Q: Which surface does this nanobody cover on its target, a bacterial YcfA family protein?

Target: MQRDKSKVEKGLLTKGFRVNENDHHYFIYYTQECKKTTVKTKTSHTKKMKTISDHLLSQMAKQCRLTKSDFLDLIDCPLTQDKYEQILKDRDILK

Starting nanobody: QVQLQESGGGLVQPGGSLRLSCAASGTDEPIYQFGWYRQAPGKERELVASITIPERALYAESVEGRFTISRDNVKNTLYLQMNSLKPEDTAMYYCRDLLSGSWGQGTQVTVSS

The predicted pose of the binder on its target:
């Protein structure tokens, strides 16, 4: 199932990700204490592509250390930043 | 296309304060990641502060405790309250919509006695 690229990008920004200042299609996760992490994902730089394919969504989910289902929940709102950060801690990605 | 306009710069003495504003137009949506940058003569442009929705601010070490970034989502406007200004804060200040990459034209801040 495809998703609108703009909505995916905005979803990431509401959940603790920040756009990298040197490359606008990289999103880096910052903790609730505003600490930069190694968790990052990217969207296509191509202006013609307005949607993100199901395959690319799966790749983004892996980069965010989530199942595809949890990634879509992160983007579509049910998975909060607090719960996402707890998942990362439970998997020893964060301390 | 997002258009950004800074205002509020000027000449101020050391220890003084200024409040910068950045109005966003050309979009009905809020700017999800807003930032203030500055560029002093002969130096590279550097991030000063940024803020997201929900509001979480990040500051450069050189301004922590002195500057406060804030936003008004209804007006789609970004603010930078600058207190305890120092001569080294002298620079052209730019706002940026980090998702679109758009820049404002800048507003000059000069801190000198």
């Amino acid at each position: 199932m495809q998703r609108d690229k703009s909505k995916v990008e905005k979803g990431l920004l509401t959940k603790g990700f920040r756009v990298n200042e040197n490359d606008h299609h990289y999103f880096i996760y910052y903790t609730q204490e505003c600490k930069k992490t190694t968790v990052k994902t990217k969207t296509s730089h191509t202006k013609k592509m307005k949607t993100i394919s199901d395959h690319l969504l799966s790749q983004m989910a892996k980069q965010c250390r989530l199942t595809k289902s949890d990634f879509l929940d992160l983007i579509d709102c049910p998975l909060t930043q607090d719960k996402y950060e707890q998942i990362l801690k439970d998997r020893d990605i964060l301390k | 296309q997002v258009q950004l306009q800074e205002s509020g710069g000027g000449l101020v003495q050391p220890g003084g304060s200024l409040r910068l504003s950045c109005a966003a137009s050309g979009t009905d949506e809020p700017i999800y990641q807003f930032g203030w940058y500055r560029q002093a003569p002969g130096k590279e442009r550097e991030l000063v502060a940024s803020i997201t929705i929900p509001e979480r601010a990040l500051y450069a070490e050189s301004v922590e405790g002195r500057f406060t970034i804030s936003r008004d989502n209804v007006k789609n406007t970004l603010y930078l309250q600058m207190n305890s200004l120092k001569p080294e804060d002298t620079a052209m200040y730019y706002c940026r919509d980090l998702l679109s990459g758009s820049w404002g034209q800048g507003t000059q801040v000069t801190v000198s006695s």

A: It covers a helix carrying the target's Lys10, Leu13 and Thr14, a strand carrying Arg18 and Val19, and nearby loops. Numbering is sequential along each chain, with no antibody scheme. All structures and outcomes here are computed predictions, not measurements.

Q: The first trial is Y32K. In CDR1, the binder's Tyr32 lies against the target's Lys10, Leu13 and Thr14. Is the mutation beneficial, detrimental or neutral?

A: Detrimental, by prediction, and no reliable pose emerges. Lysine probably misses the ring's broad packing surface.

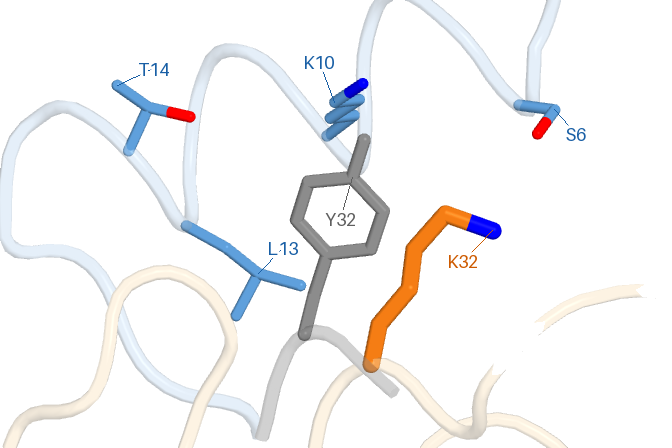
Y32K beside the target's Lys10, Leu13 and Thr14, with the old side chain gray, the new one orange and target residues blue. In every panel, a dashed line is a polar contact in that particular model; the discussion ignores those that don't recur across predictions.

Q: With Y32D at the same spot, does the binder attach better?

A: No, it is predicted to attach less well, with an uncertain placement. Both charges fare poorly, which suggests that the ring's packing matters.

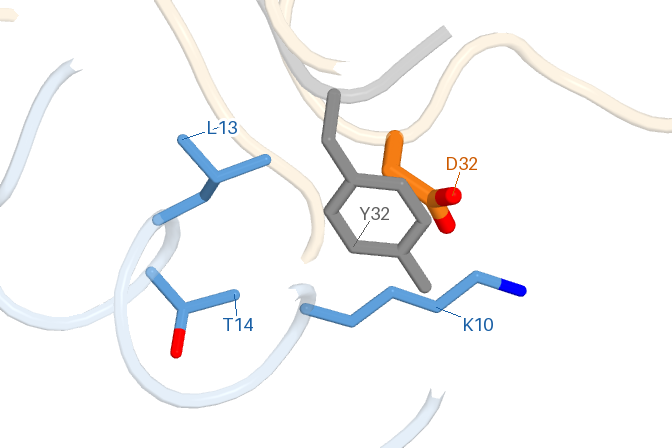
Y32D with the target's Lys10, Leu13 and Thr14.

Q: The binder's Arg96, in CDR3, hydrogen-bonds to the target's Glu21 backbone. How does R96Q rank against the best design so far?

A: About level in predicted binding. Gln96 only grazes the target's His24. The binder's Leu47 gains packing on Glu21, while its Gln33 loses packing on Leu13. The arginine's bond seems dispensable, but the starting design stays.

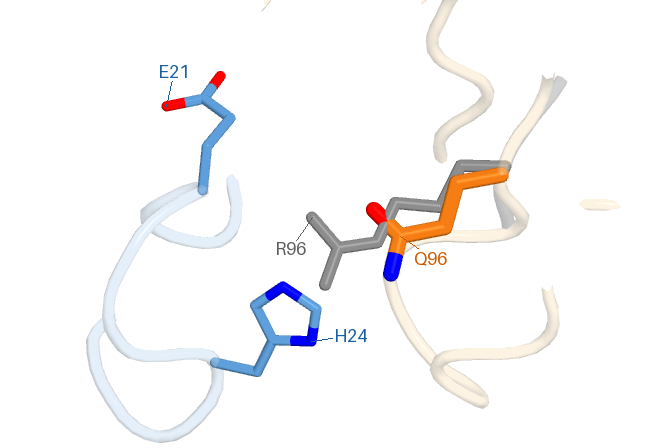
R96Q with the target's Glu21 and His24.

Q: In CDR2, the binder's Ser50 hydrogen-bonds to the target's Arg18, and Leu58 rests against that arginine. What label fits S50A+L58A?

A: Strongly detrimental in the prediction, with no dependable pose. Stripping support from Arg18 is a plausible cause, though neither mutation can be blamed individually.

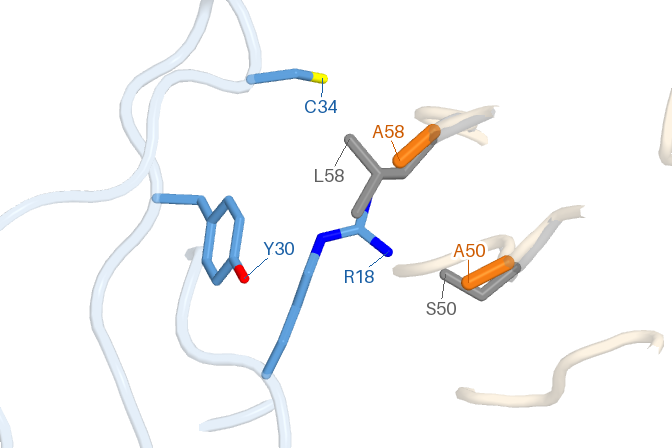
S50A+L58A laid onto the earlier pose, with the target's Arg18, Tyr30 and Cys34.

Q: The binder's Ile53, in CDR2, just brushes the target's Leu13 and Thr14. Does I53S improve attachment?

A: No, predicted attachment is weaker, and the pose is unresolved. Such faint contacts do not explain the drop.

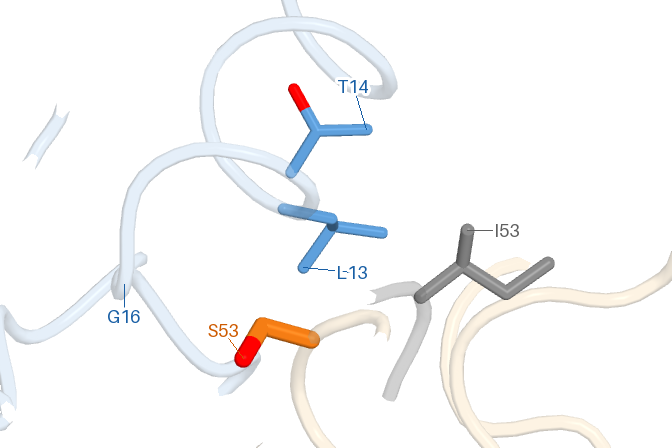
I53S laid onto the earlier pose, near the target's Leu13, Thr14 and Gly16.

Q: Where does I53K, replacing the same isoleucine, rank?

A: Above the starting design in predicted binding, so it is carried forward. Lys53 has no consistent target contact, but the binder's Tyr37, Leu47 and Ser50 all gain contacts with the target's Glu21. Its Gln33, Pro54 and Arg56 lose packing on the target's Leu13, Thr14 and Gln32, respectively. The benefit may come from this reseating. Since serine fares worse, simply removing isoleucine is unlikely to explain it.

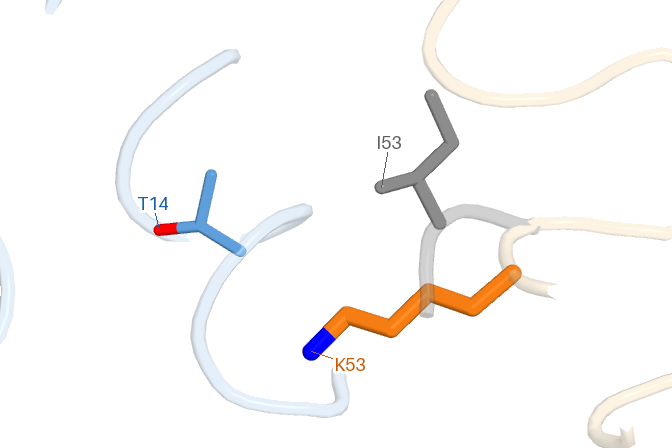
I53K near the target's Thr14, with the old binder laid onto the new pose.

Q: In CDR2, the binder's Thr52 packs against and hydrogen-bonds to the target's Arg18, while Glu55 skims the target's Cys34. How would you label T52D+E55N?

A: Beneficial, as modelled, and both mutations are kept. Asp52 retains the packing and forms a salt bridge with Arg18, while Asn55 has no lasting contact. The binder's Arg56 and Arg96 gain bonds to the target's Gly16 and Glu21 backbones, respectively, and Leu58 meets Cys34. Charge pairing is a likely reason, but neither mutation is tested alone.

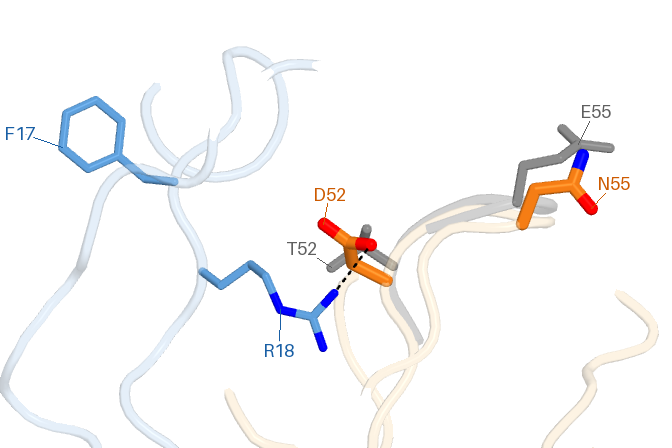
T52D+E55N with the target's Phe17 and Arg18.

Q: The binder's Arg56, in CDR2, now hydrogen-bonds to the target's Gly16 and Thr31 backbones and packs against Cys34. Its own backbone bonds to Arg18, although their positive charges sit close. Does R56S attach better?

A: No, far less well by prediction, with no trustworthy pose. Serine removes the like charge but is probably too short to keep the side-chain bonds.

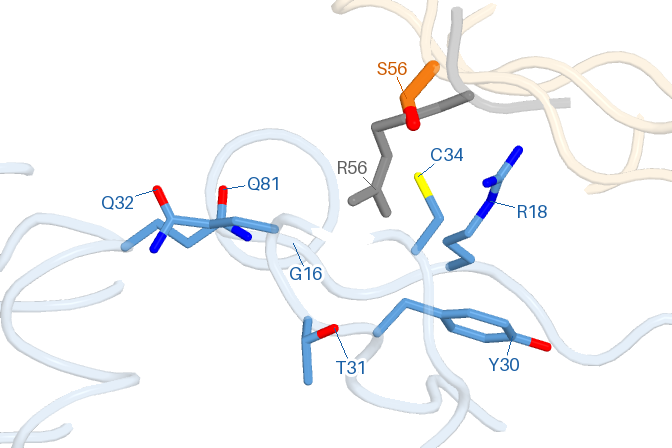
R56S with the target's Gly16, Arg18, Thr31 and Cys34.

Q: How does R56T rank, with threonine replacing that arginine?

A: Far below the best design so far in computed binding, again without a clear placement. An extra methyl presumably cannot restore arginine's reach.

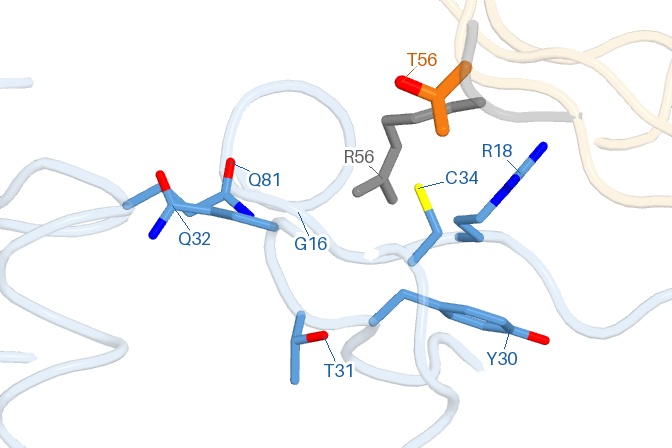
R56T with the target's Gly16, Arg18, Thr31 and Cys34.

Q: The binder's Ile51, in CDR2, makes only glancing contact with the target's Arg18. Which label suits I51F?

A: Strongly detrimental, the prediction says, and no pose is convincing. That contact explains little. This position usually faces into a nanobody's core, so a ring may distort the loop's base.

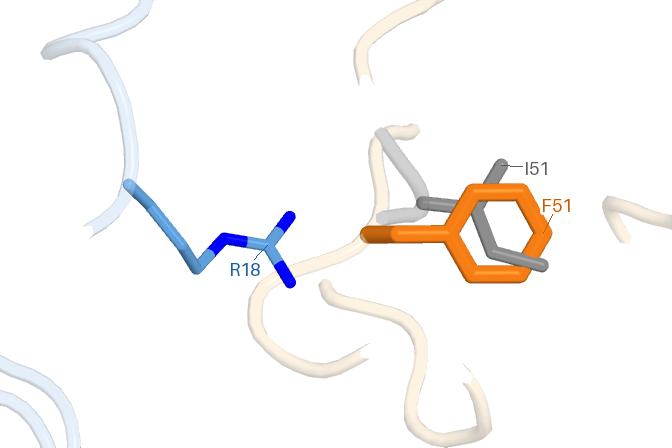
I51F laid onto the earlier pose, near the target's Arg18.

Q: The binder's Tyr32 now rests on the target's Lys10 and Leu13. Is attachment better with Y32A?

A: No, it is expected to be weaker. Ala32 scarcely reaches Leu13, and the binder's Arg96 loses its bond to the target's Glu21. With an uncharged replacement also worse, lost ring packing looks like the common cause.

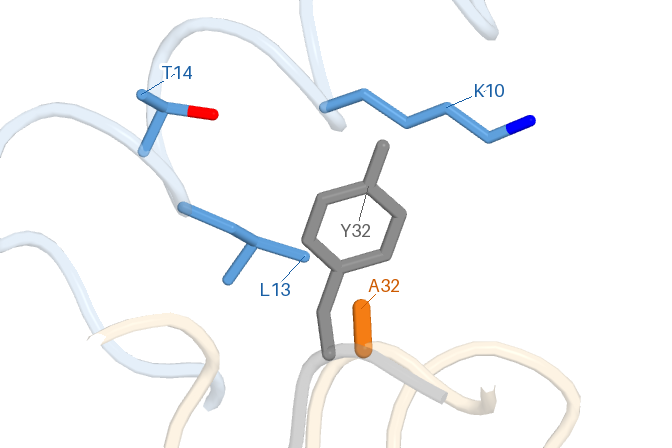
Y32A with the target's Lys10, Leu13 and Thr14.

Q: Where does R56M rank, given the binder arginine's bonds to the target's backbone and its packing on Cys34?

A: Far below the best design so far in the prediction, with the pose in doubt. Methionine is long but cannot donate side-chain hydrogen bonds, so length alone seems insufficient.

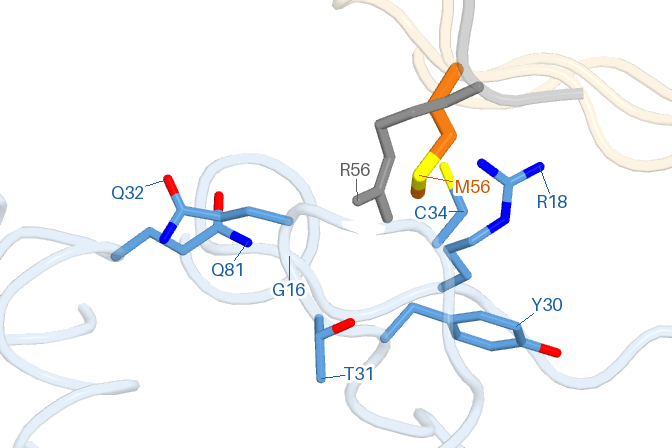
R56M with the target's Gly16, Arg18, Thr31 and Cys34.

Q: And what label does R56L get at that position?

A: Strongly detrimental, as computed, with no settled pose. Leucine offers nonpolar packing, but apparently that cannot replace the hydrogen bonds.

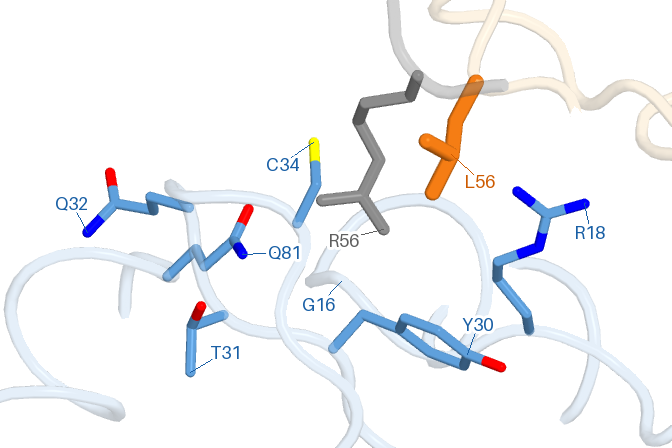
R56L with the target's Gly16, Arg18, Thr31 and Cys34.

Q: The binder's Leu58 sits against the target's Arg18, Tyr30 and Cys34. Does L58Y attach better?

A: No, predicted attachment is much weaker. Tyr58 still packs on Arg18 and Tyr30 and bonds to the Cys34 backbone, but the binder's Arg56 loses its bond to the target's Gly16. The larger ring may nudge that arginine out of place.

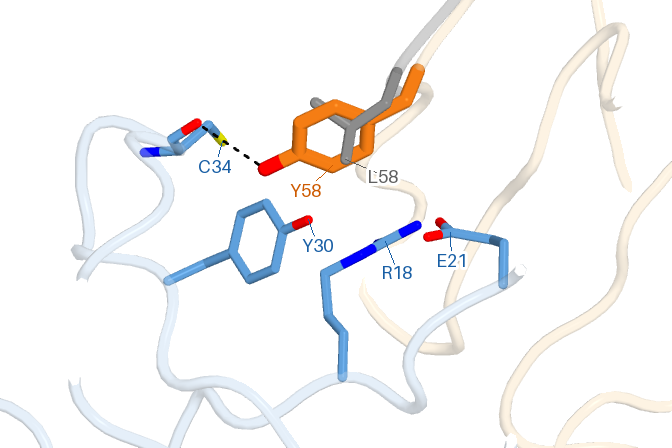
L58Y with the target's Arg18, Tyr30 and Cys34.

Q: The binder's Pro54, in CDR2, has no persistent target contact at this stage. How does P54L rank?

A: Above the best design so far in predicted binding, and it is carried forward. Leu54 lightly touches the target's Leu13, Thr14, Gly16 and Gln81. It may fill a little space or free the loop from proline's constraint, but contacts this light leave the reason uncertain.

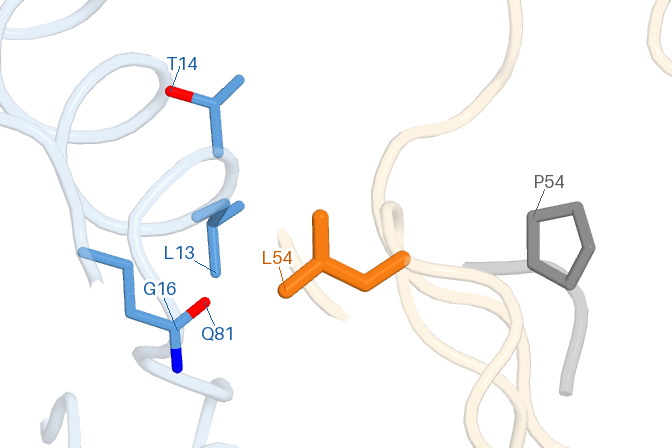
P54L near the target's Leu13, Thr14, Gly16 and Gln81, with the old binder laid onto the new pose.

Q: The binder's Arg56 now bonds to the target's Tyr30 backbone as well as those of Gly16 and Thr31. What label does R56Y earn?

A: Strongly detrimental by prediction, with no credible pose. A single hydroxyl on a rigid ring probably cannot reproduce the several bonds of arginine's guanidinium group.

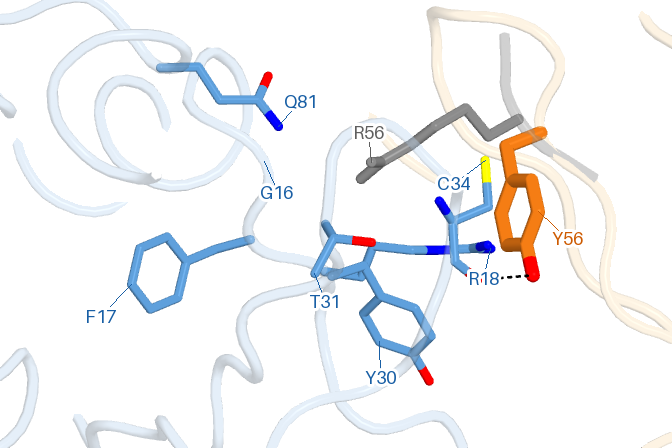
R56Y with the target's Gly16, Arg18, Tyr30 and Thr31.

Q: Which design is best overall?

A: The one carrying T52D+I53K+P54L+E55N. Its predicted binding is far better than the start's, and the modelled interface is moderately confident.

Final nanobody: QVQLQESGGGLVQPGGSLRLSCAASGTDEPIYQFGWYRQAPGKERELVASIDKLNRALYAESVEGRFTISRDNVKNTLYLQMNSLKPEDTAMYYCRDLLSGSWGQGTQVTVSS

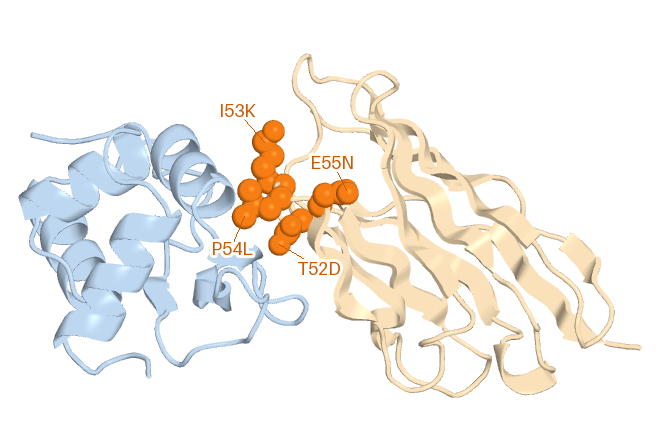
The final complex, with the target pale blue, the binder pale orange and the changed side chains as orange spheres.

Q: What does this target want from a binder?

A: The predictions favor arginine at binder position 56, whose long side chain can bond to several target backbone groups. Around the target's Arg18, they favor the binder's Ser50 for hydrogen bonding, Leu58 for compact packing and Asp52 for a salt bridge, the last supported only together with Asn55. They also favor leucine at 54 and lysine at 53, which packs on the target's Thr14 in the final model.

On the target's helix, they favor the binder's Tyr32 ring. The binder's Glu29 pairs with Lys10 and its Leu99 packs nearby, while its Gln33 bonds to the target's Val19, and Tyr37, Leu47 and Leu98 meet Glu21. None of those six is tested by mutation.

The predictions argue against replacing the binder's Arg56, putting small or charged residues at 32, serine at 53 or the tested rings at 51 and 58, and trimming 50 and 58 together.